Engineer: An exposed phenylalanine sits on a helix of our target, the damage-inducible protein DinB from Alphaproteobacteria, amid small alanines and a rim of arginines. We start with a 69-residue helical minibinder.

Target sequence: MLLAADHVRLLARYNAWQNAQVMRAVDGVSLKLLTEDHGAFFGSILGTLNHILWADRLWLHRFGAKVATPEGSMEASTTLTPTGAAWSAERFATDGALRLWARDLHSIDLTGDLRWFSAVKGAEVSRPMALCVTHFFNHQTHHRGQVHAMLTRAGLPAPVTDLVFMPEEAQ

Starting binder: MNEKLFKEMYEVLKKVLIKFFGFNDKQVKEFEKEFKERFKEYEEIEDKDLLINIMNDAAYDILEKILDQ

Predicted starting complex, target first:
Amino acid sequence: MLLAADHVRLLARYNAWQNAQVMRAVDGVSLKLLTEDHGAFFGSILGTLNHILWADRLWLHRFGAKVATPEGSMEASTTLTPTGAAWSAERFATDGALRLWARDLHSIDLTGDLRWFSAVKGAEVSRPMALCVTHFFNHQTHHRGQVHAMLTRAGLPAPVTDLVFMPEEAQ
Amino acid sequence: MNEKLFKEMYEVLKKVLIKFFGFNDKQVKEFEKEFKERFKEYEEIEDKDLLINIMNDAAYDILEKILDQ
């Protein structure tokens, strides 16, 4: 599988653009509304946002970014941060770390295998790096789609998602 | 310049810079100066969502610049 480092940089920027819109959408929203179960796979808006953040930190640590592994198990990931404000701060920090990692990425770094210890399998696993990075962004988009649906149902602003409308970098 | 918006964004950013990126006092002061200057450059923007998006990008750019020093 072939993946260019510039494509990863584009997706890292898109990720931050999407998350910034979510941060604005949940700003000042009551904890009750953010934790209300909407029947999503992870239940609530905040629960789903926390799960994405948890998974992102785990993968970024595996990629060698300067990110600590997340606290707690995948099952507890929905409670990673206690409030919308806490989520926003930690999401911003994680997006900063992602941008730094992607900035320094070379395409050769994407041609080999990634190795990590899998708690689920109780063993070391090895998978193509490009596959893991592709999964990382695909997983974000999948669950952000669930968040978008919950925001819309709750009458909150939802992100503009079409990549073609992402503003160009300031000069 | 929307002073309330600047204060809200910077209060959060300062905590993040210290906790997650290990900024010392000098780095925090440098970030605040550059972030404030960027806010002034865009003070005529009335669309708050657009301004917030621009300033988030600026925050990441300033962060990256300081960490490269």

Analyst: All structures here are computed, and every verdict on binding comes from prediction rather than measurement. That phenylalanine is target F92, and binder helices 1 and 3 both reach it. Each round modifies the best design so far, the template.

Engineer: We begin with N53L in helix 3. The asparagine only grazes target W17, R24 and P167. What happens?

Analyst: Predicted affinity is much higher, and this becomes the template. L53 settles against target A20 and Q21, while binder V16 and N56 gain contact with F92. Leucine probably covers this patch without the cost of burying a polar amide.

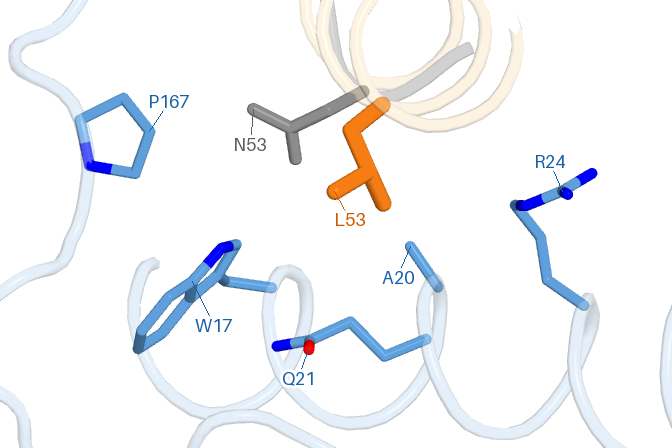
Binder N53L near target W17, A20, Q21, R24 and P167, with the old side chain gray, the new one orange and target residues blue. Each close-up shows one of several predicted models, with close polar atoms joined by dashes; the text goes by what most predictions agree on, which may be fewer bonds.

Engineer: What about L13Q in helix 1, where the leucine rests against target F92?

Analyst: The calculation strongly disfavors it. Q13 still meets F92, but the template's hydrogen bond from binder Y60 to the F92 backbone disappears. A polar amide is likely a poor partner for that hydrophobic ring, and L13 stays.

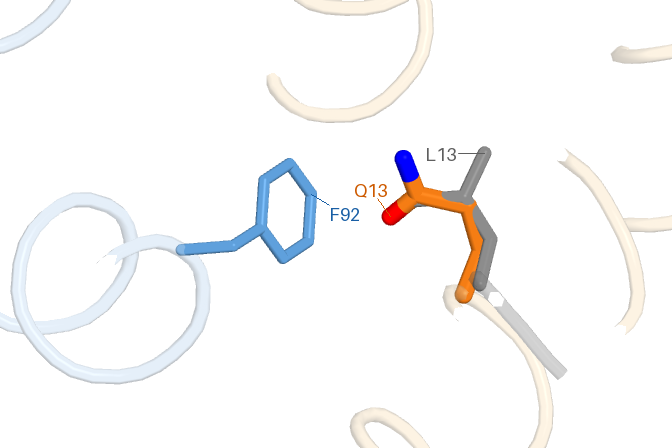
Binder L13Q beside target F92.

Engineer: Next is V16E/I52M. V16 touches target A89, F92 and A93, and I52 lies against target R24.

Analyst: Predicted affinity is about the same, so the template stands. E16 keeps both alanines and M52 keeps R24. Binder F20 trades target E90 for A97, L53 gains R24, and N56 loses F92. Both substitutions may be tolerated, or their effects may cancel.

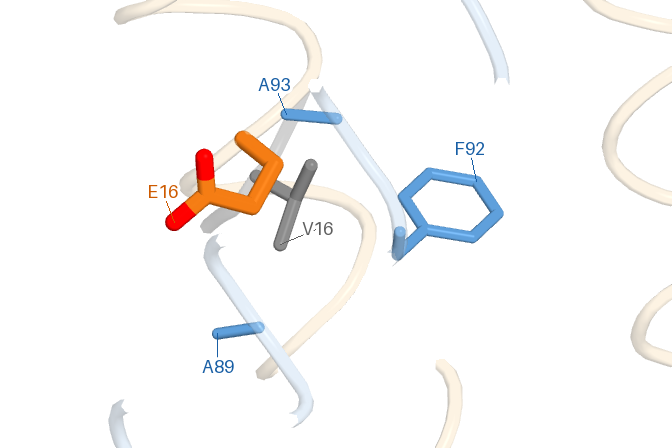
Binder V16E with target A89, F92 and A93.

Engineer: Binder F20 leans on target E90 and A93. How does F20W fare?

Analyst: The modelled interface deteriorates sharply, so F20 remains. Tryptophan retains both partners and also reaches target R57, so the contacts don't explain the loss. The larger ring may simply fit awkwardly.

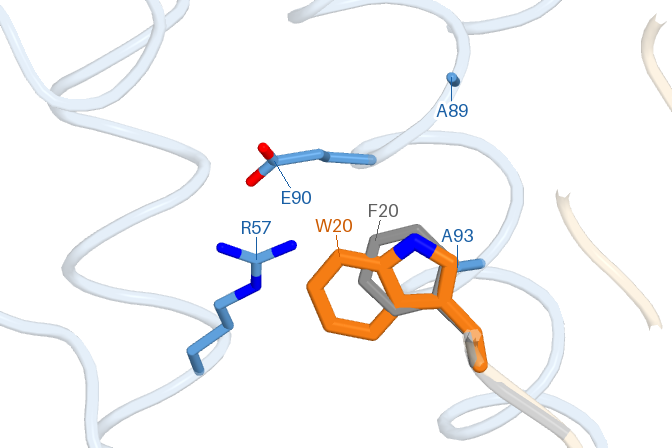
Binder F20W with target R57, A89, E90 and A93.

Engineer: And I52F? The isoleucine's partner is still target R24.

Analyst: The predicted effect is large and positive, and F52 joins L53 in the template. The ring spans target A20, M23 and R24, and binder N56 now meets A20 too. A broad, flat side chain seems to cover nonpolar surface that neither isoleucine nor methionine engages.

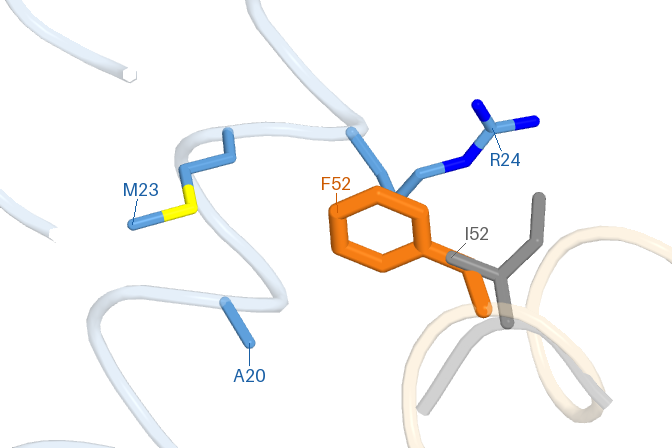
Binder I52F with target A20, M23 and R24.

Engineer: This round is Y60N. The tyrosine lies across target F92, D95, G96 and R99 and hydrogen-bonds to the F92 backbone.

Analyst: It is heavily disfavored by the calculation, and we keep the template. The variant cannot be placed reliably on the target, so its contacts are unknown. Asparagine is plausibly too small to fill the ring's central place.

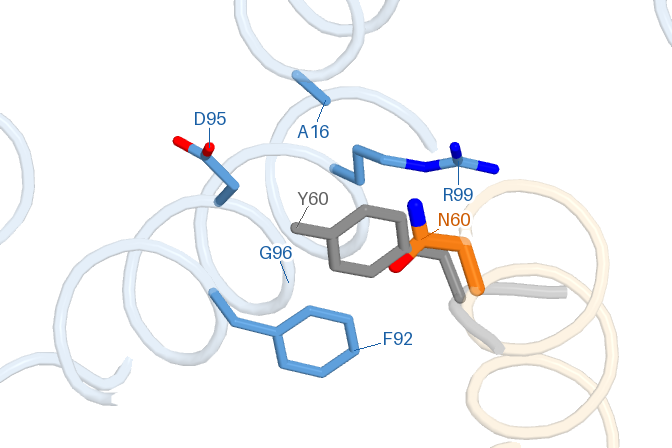
Binder Y60N, laid onto the earlier design's pose, with target A16, F92, D95, G96 and R99.

Engineer: What does F52L do, given that the ring covers target A20, M23 and R24?

Analyst: Predicted affinity is lower, so F52 is retained. Leucine contacts only R24, as isoleucine and methionine do. That suggests hydrophobicity alone is insufficient here, and that the ring's shape supplies the reach to A20 and M23.

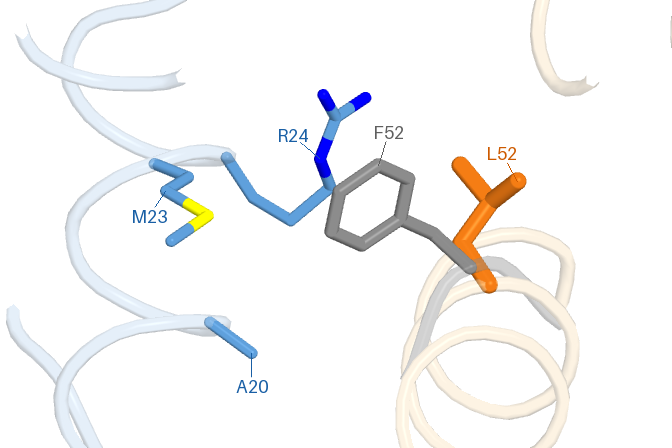
Binder F52L with target A20, M23 and R24.

Engineer: A helical turn away, binder K48 just brushes target R24. What comes of K48Y?

Analyst: A strongly negative predicted effect, which leaves K48 in place. Tyrosine makes fuller contact with R24, so the contacts offer no explanation. Touching more of the target does not by itself improve a design.

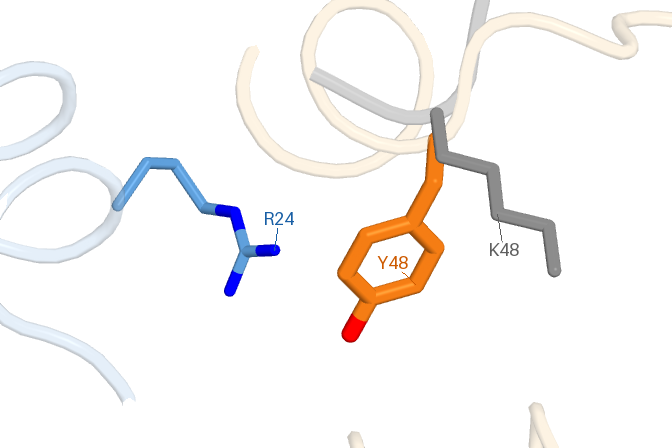
Binder K48Y beside target R24.

Engineer: Then L63P, in helix 3. The leucine has only glancing contact with target G96.

Analyst: Predicted affinity is far lower, and the substitution is dropped. No dependable bound arrangement emerges. Proline lacks the backbone amide hydrogen that a helix needs, so it probably distorts the helix carrying most of the interface.

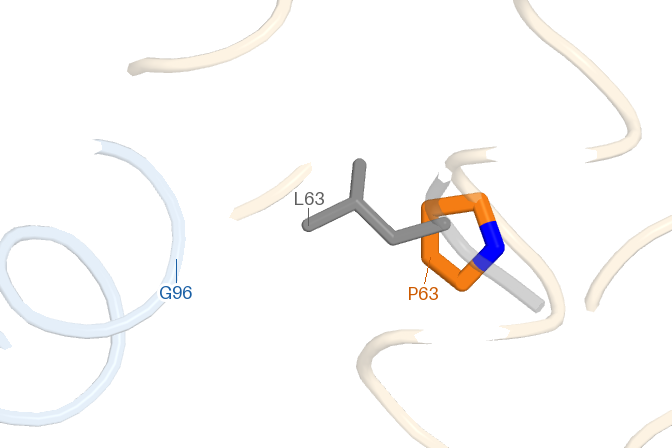
Binder L63P near target G96.

Engineer: How about L53S, where the leucine sits against target A20 and Q21?

Analyst: The modelled interface deteriorates greatly, so L53 stays. Serine gives up those partners and only skims target W17 and P167, much like the original asparagine. Both comparisons point to a need for nonpolar bulk here.

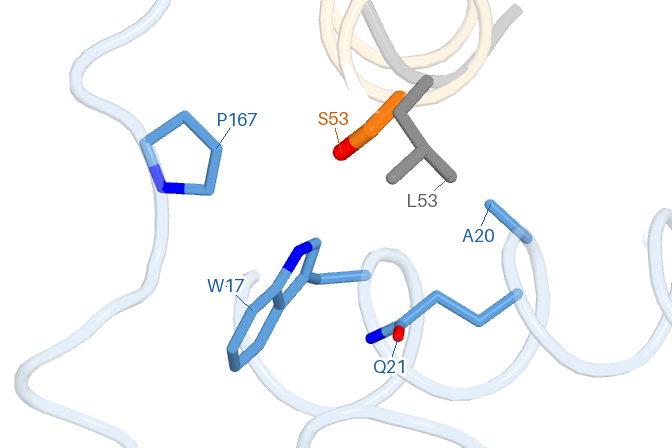
Binder L53S with target W17, A20, Q21 and P167.

Engineer: Now D57Q/D68W. D57 forms a salt bridge with target R99, and D68 with target R103.

Analyst: The pair is strongly disfavored by the calculation and is set aside. Both bridges go: Q57 scarcely reaches R99, while W68 lies against target R103 and D104. Binder E64 adds packing against R99, and N56 loses F92. Lost charge pairing is a likely cause, though neither substitution can be blamed alone.

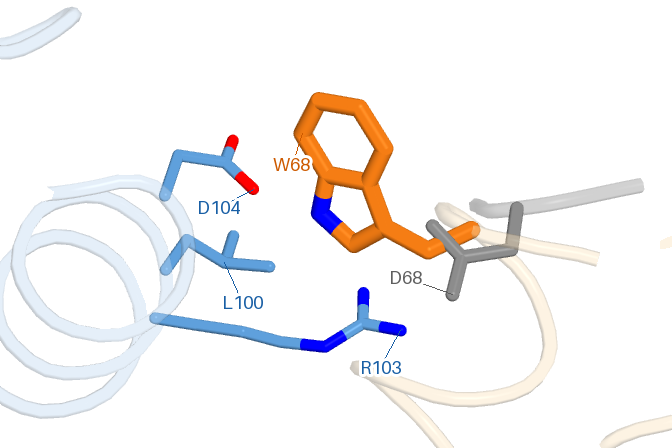
Binder D68W with target L100, R103 and D104.

Engineer: What about Y60L? The tyrosine still contacts target F92, D95, G96 and R99, with its hydrogen bond to the F92 backbone.

Analyst: Predicted affinity falls steeply, and the template is unchanged. Leucine keeps F92 and R99 but loses D95, G96 and the hydrogen bond, while binder E64 again adds packing against R99. A branched aliphatic group seems a poor replacement for a flat ring with a polar edge.

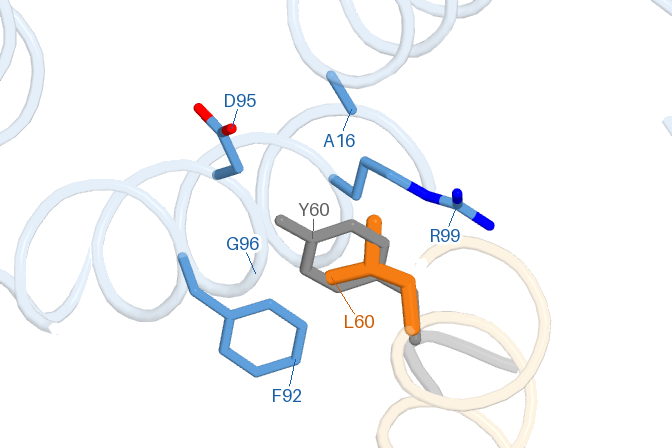
Binder Y60L with target A16, F92, D95, G96 and R99.

Engineer: Next comes L63T, at the leucine that grazes target G96.

Analyst: The predicted effect is negative, so L63 remains. Threonine makes no lasting contact with the target, binder N56 loses target A20, and binder L67 loses target L100. Threonine suits helices less well than leucine, so, as with proline, the cost may lie in the shape of helix 3.

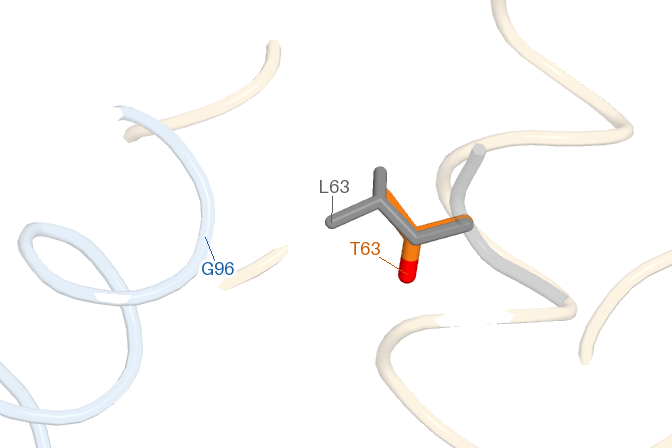
Binder L63T near target G96.

Engineer: And M55L/Y60H? M55 has no persistent target partner, while Y60 has its hydrogen bond and its contacts with target F92, D95, G96 and R99.

Analyst: The modelled interface improves, and both substitutions enter the template. H60 contacts F92, D95 and R99, without G96 or the hydrogen bond, and L55 stays off the target. Binder E64 adds packing against R99, while D68 loses its bridge to R103. Unlike asparagine or leucine, histidine preserves a polar aromatic ring, which may be what this spot needs. L55 could help within the binder, so the credit cannot be divided.

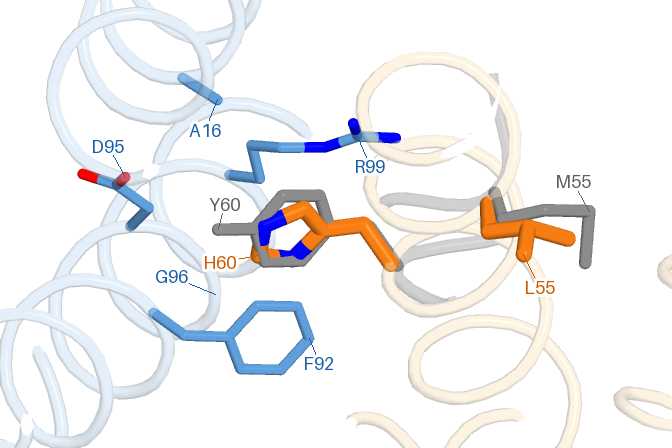
Binder M55L/Y60H with target A16, F92, D95, G96 and R99.

Engineer: In this template, binder D61 forms salt bridges with target R13 and R99. What does D61E change?

Analyst: The predicted effect is roughly neutral, and we keep D61. Glutamate loses the bridges and only brushes R99. Perhaps they add little because they are exposed to water, or because binder D57 and E64 already pair with R99.

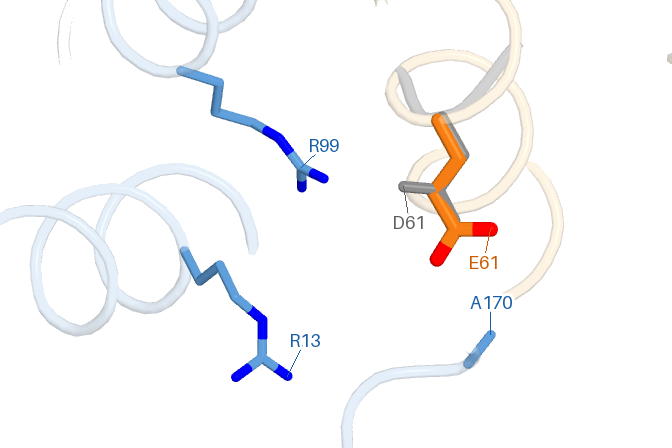
Binder D61E with target R13, R99 and A170.

Engineer: Now V16G/D68E. V16 rests on target A89 and A93, and D68 is only marginally in contact with target R103.

Analyst: This pair is disfavored by the calculation and is not carried forward. E68 restores the R103 bridge but sits near the like-charged target D104. G16 hardly reaches the alanines, binder F20 loses E90, and F21 loses G96 and L100. Binder V12 and L17 gain target S88 and F92 respectively, and binder E8 approaches the acidic target D27. Helix 1 may shift without the valine, although either substitution could contribute.

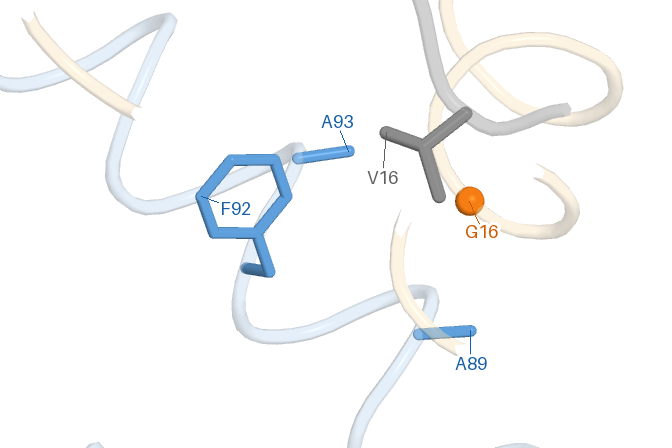
Binder V16G with target A89, F92 and A93.

Engineer: What about V16A alone, starting from the same contacts with target A89 and A93?

Analyst: Predicted affinity is lower, so valine stays. Binder A16 holds only A89, and binder F21, N56 and E64 lose packing against L100, F92 and R99 respectively. V12 again gains S88, E8 nears D27, and binder K19 bridges to target E90. Since glutamate keeps both alanines in the neutral paired round, size may matter more here than strict hydrophobicity.

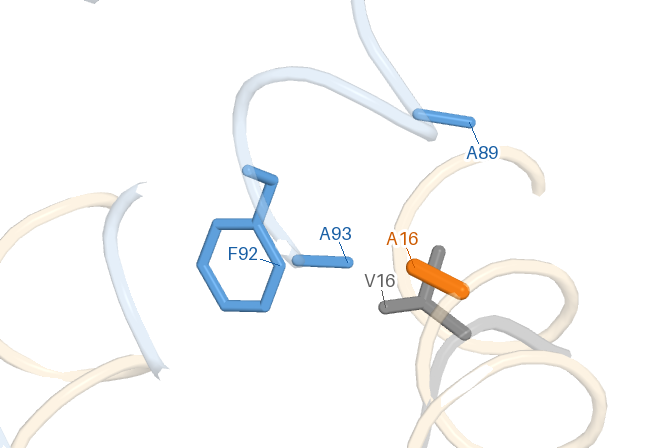
Binder V16A with target A89, F92 and A93.

Engineer: Which design comes out best overall?

Analyst: The one carrying I52F/N53L/M55L/Y60H. Its predicted affinity is far higher than the starting binder's, and its interface is modelled with confidence.

Final binder: MNEKLFKEMYEVLKKVLIKFFGFNDKQVKEFEKEFKERFKEYEEIEDKDLLFLILNDAAHDILEKILDQ

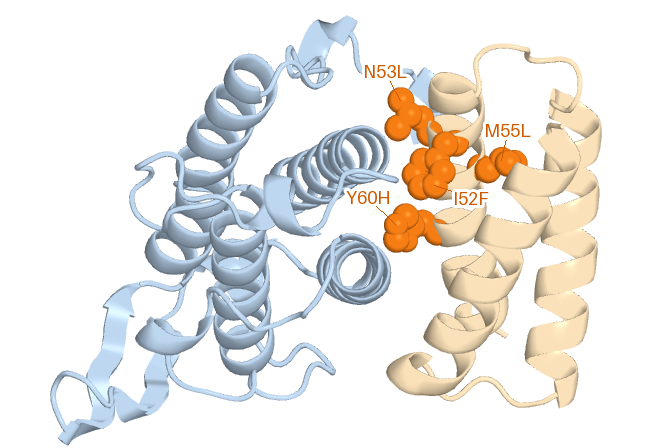
The whole final complex, with the target pale blue, the binder pale orange and side chains that differ from the start as orange spheres.

Engineer: So what does this target want from a binder?

Analyst: The predictions favor nonpolar coverage around target A20, with an aromatic ring at binder position 52 and leucine at 53. These are the clearest individual gains. Around target F92, they favor leucine at binder position 13, something larger than alanine at 16, phenylalanine over tryptophan at 20, and a polar aromatic ring at 60, where histidine together with L55 does best. Acidic binder residues at 57, 61 and 64 complement the target's arginines, although not every salt bridge appears necessary.

They argue against small polar residues at 53, asparagine or leucine at 60, glutamine at 13, tyrosine at 48, and replacing the acids at 57 and 68 together. They also favor a helix-friendly leucine at 63 over proline or threonine, even though that position hardly meets the target.